Editing a minibinder against a gamma-glutamyl-gamma-aminobutyrate hydrolase family protein

The target was a gamma-glutamyl-gamma-aminobutyrate hydrolase family protein from an Anaerolineae bacterium.

Target sequence: MPRPRIGITTSYKDHRQSVDTHYAQAIEAAGGLPLIVPIFETADAAAEFASLLDGLVITGGPGIVRGLIGTLPDDLEQVDPARDQNDTLIYAAVQDRPILGICYGMQFINAQAGGTLYADVQMQKPGSLIHSADRGGTTHPVRFDSDSHIAQIMGIPELETNTYHIQAVGTVGNRLKAVGFGPDGVIEVIESDDGRMIGVQFHPERMADRTRPLFQDFVNRCRHK

Starting binder sequence: MKEVRELFERLSPESRKALGEALEEAKKEYEAAGEKANAFGFLSNLLFNYRDRAGARELTTVALIVADLMIAHNQGKLSAEEVIEALEELFE

Here is the predicted structure of the unmutated complex.
Amino acid sequence: MPRPRIGITTSYKDHRQSVDTHYAQAIEAAGGLPLIVPIFETADAAAEFASLLDGLVITGGPGIVRGLIGTLPDDLEQVDPARDQNDTLIYAAVQDRPILGICYGMQFINAQAGGTLYADVQMQKPGSLIHSADRGGTTHPVRFDSDSHIAQIMGIPELETNTYHIQAVGTVGNRLKAVGFGPDGVIEVIESDDGRMIGVQFHPERMADRTRPLFQDFVNRCRHK
Amino acid sequence: MKEVRELFERLSPESRKALGEALEEAKKEYEAAGEKANAFGFLSNLLFNYRDRAGARELTTVALIVADLMIAHNQGKLSAEEVIEALEELFE
């Protein structure tokens, strides 16, 4: 039985693509075949590449600039426009397949649906924890709504997670639901109404066995047509 | 915008009809959103409305039309209202 082929998006700068190796490792460990998504020059090339894929992971990245509430802080570099455009193309081309958004990828899914993002949640949401490890933030629990897909996948009502983000979801975009929350009310998990997409604000690819059910579920959904 | 028209011209008559119906529904949703209305919300709704219609085909082609308009809007080339107008102009 062939492994599901799962696209993995990358950061981009100065004609170079880069991505943390943990994403591909998590997908391969769950029984998927990871494929790095190239930067496309045309919509037709994106569509042709997408025909090879059974699902998509949108990886972490720099600061998203869509749907922004406020101004990006000095310690957060904005996303390269080439990545933003390329993610828009490949995301559109796989709209009928499962998508997992991680950190920046969650924020991207929300913005594509017309949702908003705090530029700096620490400064803009009163009472928020520090969610950036570089600013001194530490792990925290994320509570899942009991009827959410993520709660069913993980089999637990909450998970202690890492935190490597300055931005956070403000308003949730169309046909998306917030279903996971930090202790400060920061949205940490979104799901699409049609069950096709899950976005997580933490980095499950760096949590090894604790998040294996998430990647296993994602890869299994990419097998089902 | 020539690529958007080229993509639209690839659609079957059934898919063009479905897209036109999805467009009218998305326009109503845009108006109902009031101050929260925005181009990405409109285009996301358009695609979602299209995929559920009887007779709709060529989902990838329609999704690429949406993506090209999102990119143009994000580049500052089209306002949200100009995105809507560009779609309306495809249906002559």

All structures and binding outcomes here are computed predictions, not experimental measurements.

The first step was I71Q, in the binder's fourth helix, where isoleucine packed against target Q85, T88 and L89. Against the starting design, the edit likely lost on binding by a wide margin. The complex could no longer be modelled with confidence. A polar amide was probably a poor partner for the nonpolar surfaces of T88 and L89.

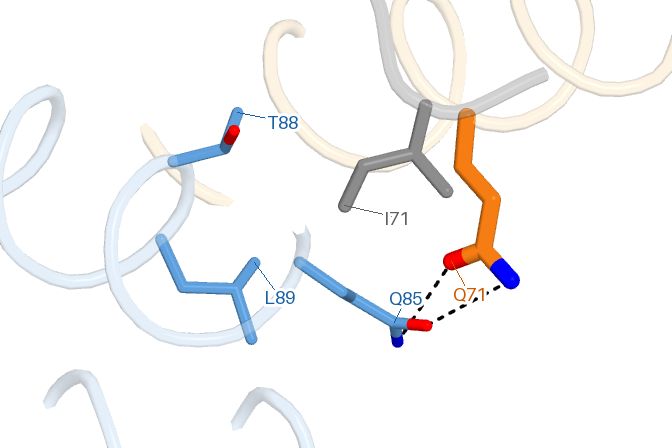
I71Q is shown with target Q85, T88 and L89, with the old side chain gray, the new one orange and target residues blue. These views use one predicted model apiece and draw its polar contacts as dashes; only those that persist from model to model count as bonds in the text.

Next came G41I in helix 3, where the glycine backbone hydrogen-bonded to target N174. Once it was in the sequence, predicted affinity was much lower. No reliable binding pose emerged. Glycine lets a helix approach a surface closely, and a branched side chain probably had no room there.

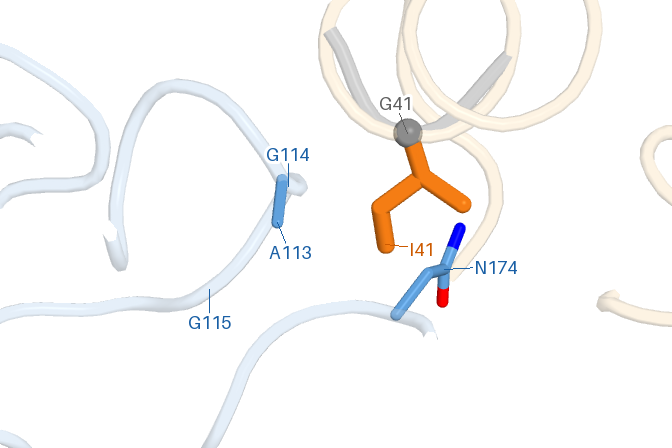
G41I is laid onto the earlier design's pose, with target A113, G114, G115 and N174.

F40Y changed the neighboring phenylalanine, which lay against target R66. Relative to the running best, still the starting design, it made a better predicted binder and was carried forward. Tyrosine kept the contact, and binder N74 now also packed on R66. The hydroxyl may have suited these polar surroundings, although no new hydrogen bond appeared to explain the gain.

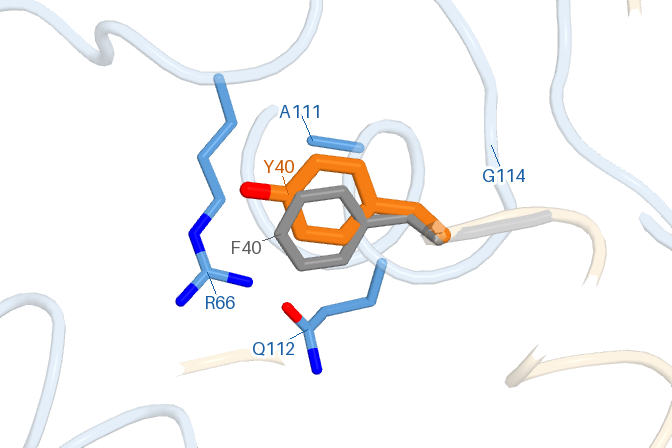
F40Y is shown with target R66, A111, Q112 and G114.

The next step combined Y40E, G41N and S44G in helix 3, where the original residues met target R66, N174 and A113, respectively. Against the running best, the set likely lost heavily on binding. Its position on the target became uncertain. Losing the ring, crowding position 41 and loosening the helix with glycine at 44 could each have contributed.

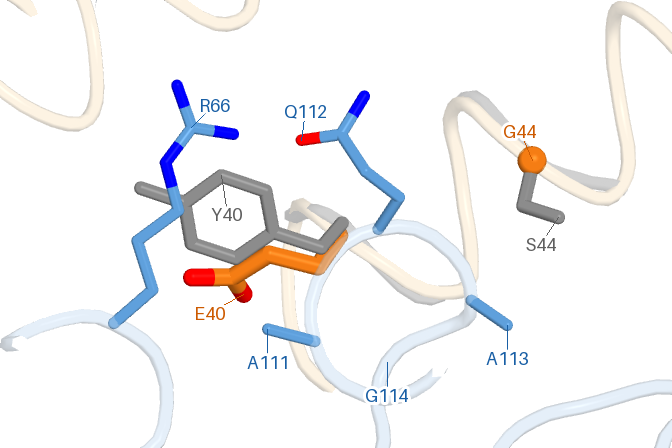
Y40E and S44G are laid onto the earlier design's pose, with target R66, A111, Q112, A113 and G114.

N38S edited a binder loop, where asparagine hydrogen-bonded to the backbone of target G114. With it in the sequence, predicted affinity was lower. Serine only grazed G114, so it was probably too short to keep the bond.

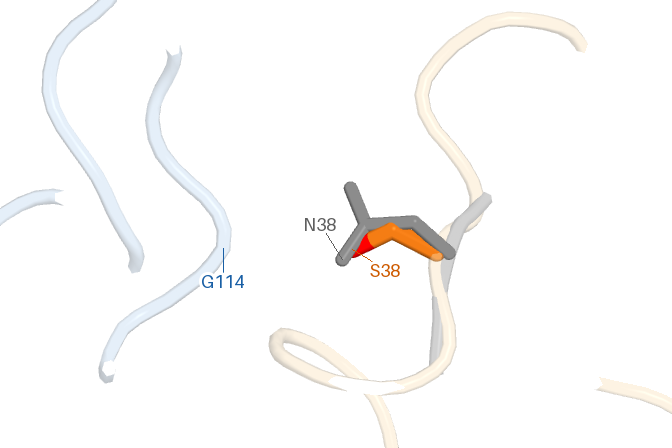
N38S is shown with target G114.

A67K replaced a helix 4 alanine that rested on target T88. Relative to the running best, it made a far poorer predicted binder. No dependable arrangement of the complex was found, suggesting that a long, charged side chain did not fit between the two proteins.

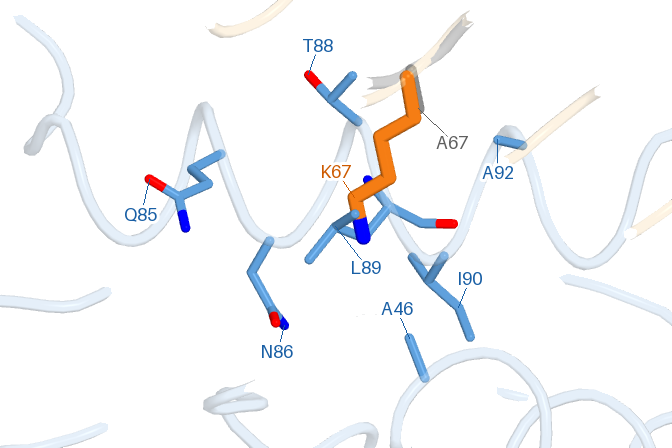
A67K is laid onto the earlier design's pose, with target residues including T88, L89 and A92.

A67N put a smaller, neutral replacement at the same contact with target T88. Against the running best, it likely lost by a large margin. The pose was again unreliable. Together with the lysine result, this suggested a tight site that preferred a small, nonpolar group.

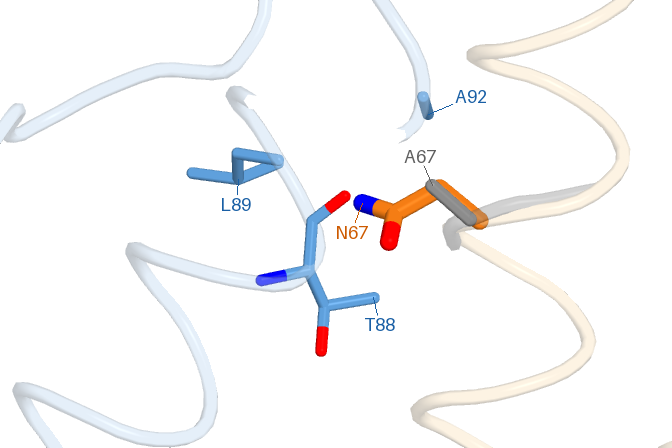
A67N is shown with target T88, L89 and A92.

F48D, I71A and Q75R were then made together. Binder F48, in helix 3, packed on target R175, I71 covered target Q85, T88 and L89, and Q75 brushed Q85. Once these edits were in, predicted affinity was lower.

Binder D48 and D52 both formed salt bridges with R175, but binder N45 lost its hydrogen bond to it, and A71 and R75 only skimmed Q85. The lost packing at 71 may have outweighed the new charge pairs, though the edits were not tested separately.

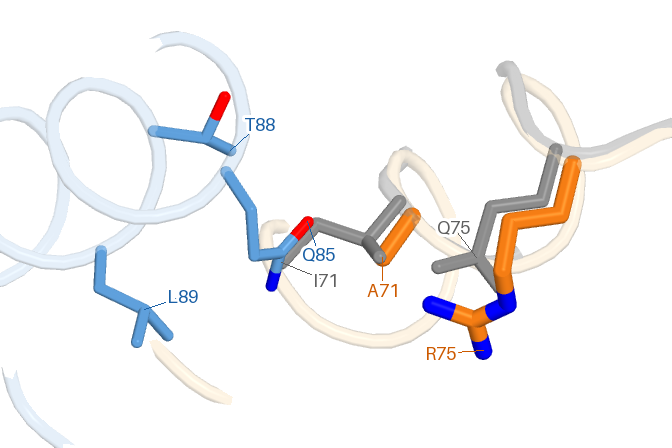
I71A and Q75R are shown with target Q85, T88 and L89.

D68L replaced a helix 4 aspartate that made only slight contact with target L89. Relative to the running best, it made a better predicted binder and was kept alongside F40Y. Leucine packed on target A43, and binder E3 gained a hydrogen bond to the A43 backbone. Exchanging a charge for a hydrophobic group probably suited this nonpolar patch.

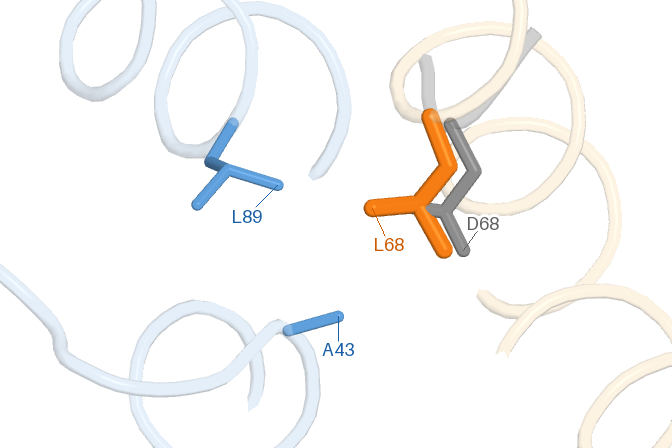
D68L is shown with target A43 and L89.

The following step combined R10K, R51S and A63V. Binder R10, in helix 1, formed a salt bridge with target D44, R51 sat near the like-charged target R196, and A63 packed on target A92 and Q95. Against the running best, the combination likely lost by a wide margin.

Neither K10 nor S51 held a steady contact. V63 kept alanine's partners, but binder A67 lost T88 and E3 lost its bond to A43. The missing salt bridge, or valine shifting helix 4, could have been responsible.

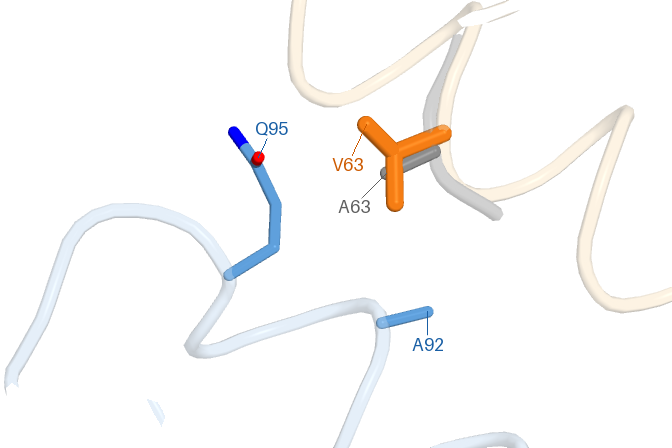
A63V is shown with target A92 and Q95.

N38D, L68I and I71M altered the binder's hydrogen bond to target G114 and its packing on target A43 and on Q85, T88 and L89, respectively. With all three in the sequence, predicted affinity was much lower. Methionine kept isoleucine's partners, but D38 and I68 had no steady contact. Aspartate lacks asparagine's hydrogen-bond donor, and isoleucine branches closer to the backbone than leucine, so either near match may have mattered.

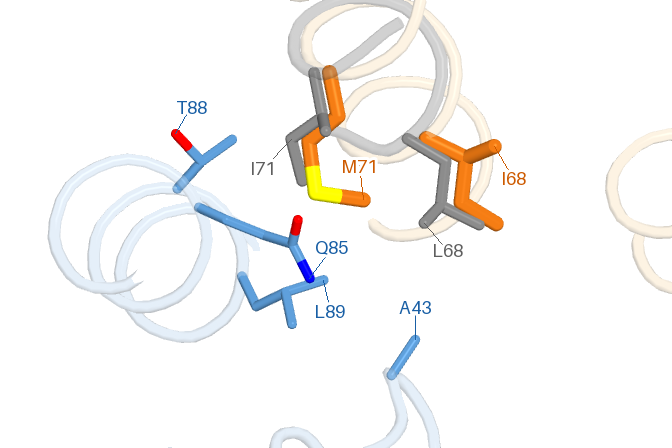
I71M and L68I are shown with target A43, Q85, T88 and L89.

F48L, A63I and I71V exchanged one nonpolar residue for another at the binder's contacts with target R175, with A92 and Q95, and with Q85, T88 and L89. Relative to the running best, they made a far poorer predicted binder. L48 stayed on R175, but I63 lost Q95 and V71 no longer reached L89. Shape therefore seemed to matter as well as hydrophobicity, though no single edit could be blamed.

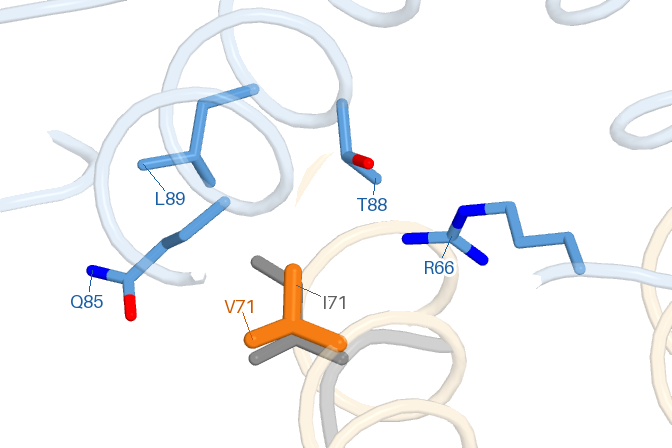
I71V is shown with target R66, Q85, T88 and L89.

Next were R10S, N45I and L64I. Binder R10 paired with target D44, N45 hydrogen-bonded to target N174 and R175, and L64 packed on target A43. Against the running best, the set likely lost on binding. S10 had no steady partner, I45 merely packed on N174, and I64 touched A43 and its surroundings only lightly. The loss of polar bonds and the looser packing were both plausible causes.

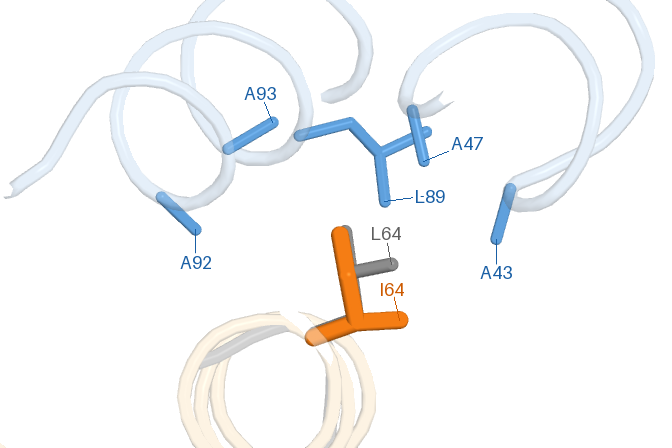
L64I is shown with target A43, A47, L89, A92 and A93.

Another step brought together F48N, A56K and M70K. Binder F48 lay on target R175, A56 sat in a loop without a steady partner, and M70 packed on target T88. Once these edits were in, predicted affinity was higher, and all three were carried forward.

N48 stayed against R175, K56 packed on target D96, and K70 hydrogen-bonded to both the side chain and backbone of target Q112. Binder Y40 added packing on A111 and Q112, and L59 on D96, while N74 and Q75 lost hydrogen bonds to target D84 and Q85. The lysines probably suited these polar surroundings, but the gain belonged to the set as a whole.

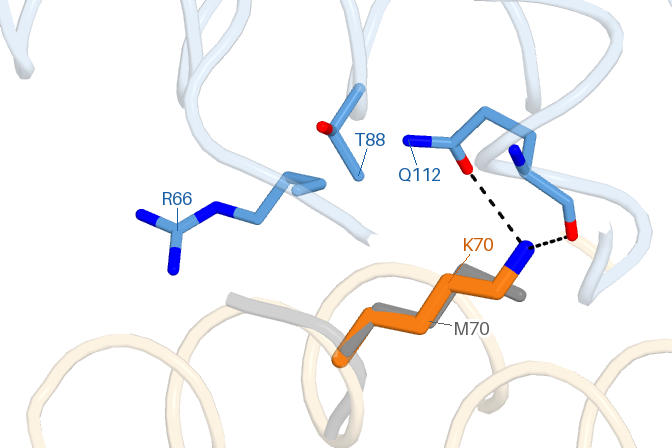
M70K is shown with target R66, T88 and Q112.

I71P returned to the isoleucine covering target Q85, T88 and L89. Relative to the running best, it made a poorer predicted binder. Proline gave up that packing for a backbone hydrogen bond to target R66, and binder K70 lost its bond to the Q112 backbone. Proline disrupts helices, so it may also have displaced its neighbors.

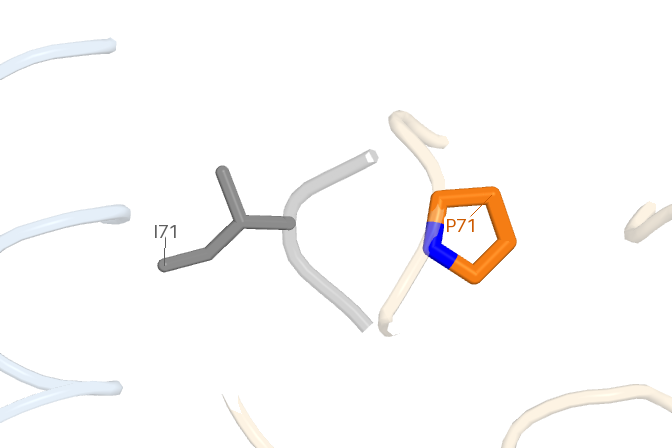
I71P is shown with the old binder laid onto the new pose and no target residue near enough to draw.

N74S shortened a helix 4 residue that packed on target R66. Against the running best, it likely tied on binding, and it was not kept. Serine still touched R66, while binder K70 gained packing on T88 and K56 and L59 lost D96. The asparagine amide seemed dispensable at this stage.

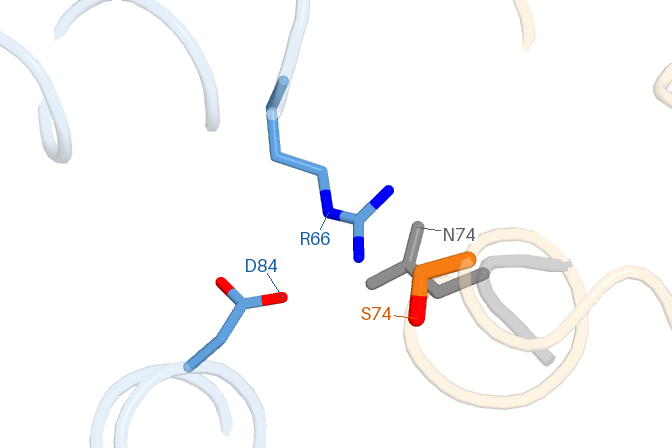
N74S is shown with target R66 and D84.

The best design overall carried F40Y, F48N, A56K, D68L and M70K. It was predicted to bind far better than the starting design, with a confidently modelled interface.

Final binder sequence: MKEVRELFERLSPESRKALGEALEEAKKEYEAAGEKANAYGFLSNLLNNYRDRAGKRELTTVALIVALLKIAHNQGKLSAEEVIEALEELFE

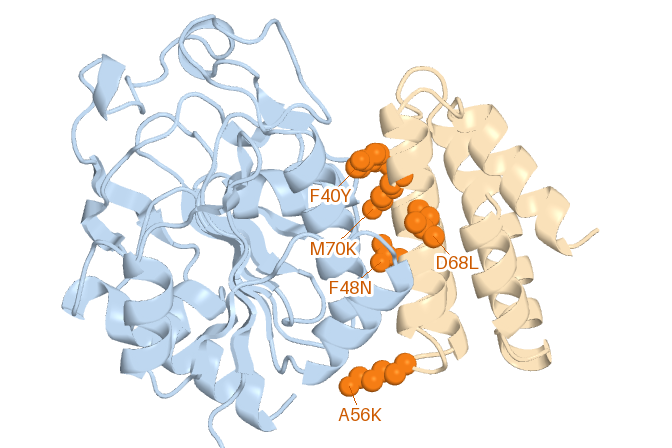
The whole final complex is shown with the target pale blue, the binder pale orange and side chains that differ from the start as orange spheres.

For this target, the predictions favor closely fitted nonpolar side chains on binder helix 4: isoleucine at 71 over target Q85, T88 and L89, alanine at 67 against T88, and leucine at 68 on A43. Alanine at 63 and leucine at 64 also look worth keeping, although they were changed only in combinations. On helix 3, the predictions favor tyrosine at 40 against target R66 and glycine at 41 beside N174.

Around that core, they favor polar groups with enough reach: asparagine at 38, arginine at 10 for target D44, and asparagine at 45 for N174, the latter two on evidence from combined edits only. Asparagine at 48 and lysines at 56 and 70, facing target R175, D96 and Q112, were favored as a group. The predictions argue against bulk at 41, larger polar residues at 67, and polar, smaller or helix-breaking residues at 71. They also caution against assuming that a similar side chain or an extra salt bridge will make up for lost fit.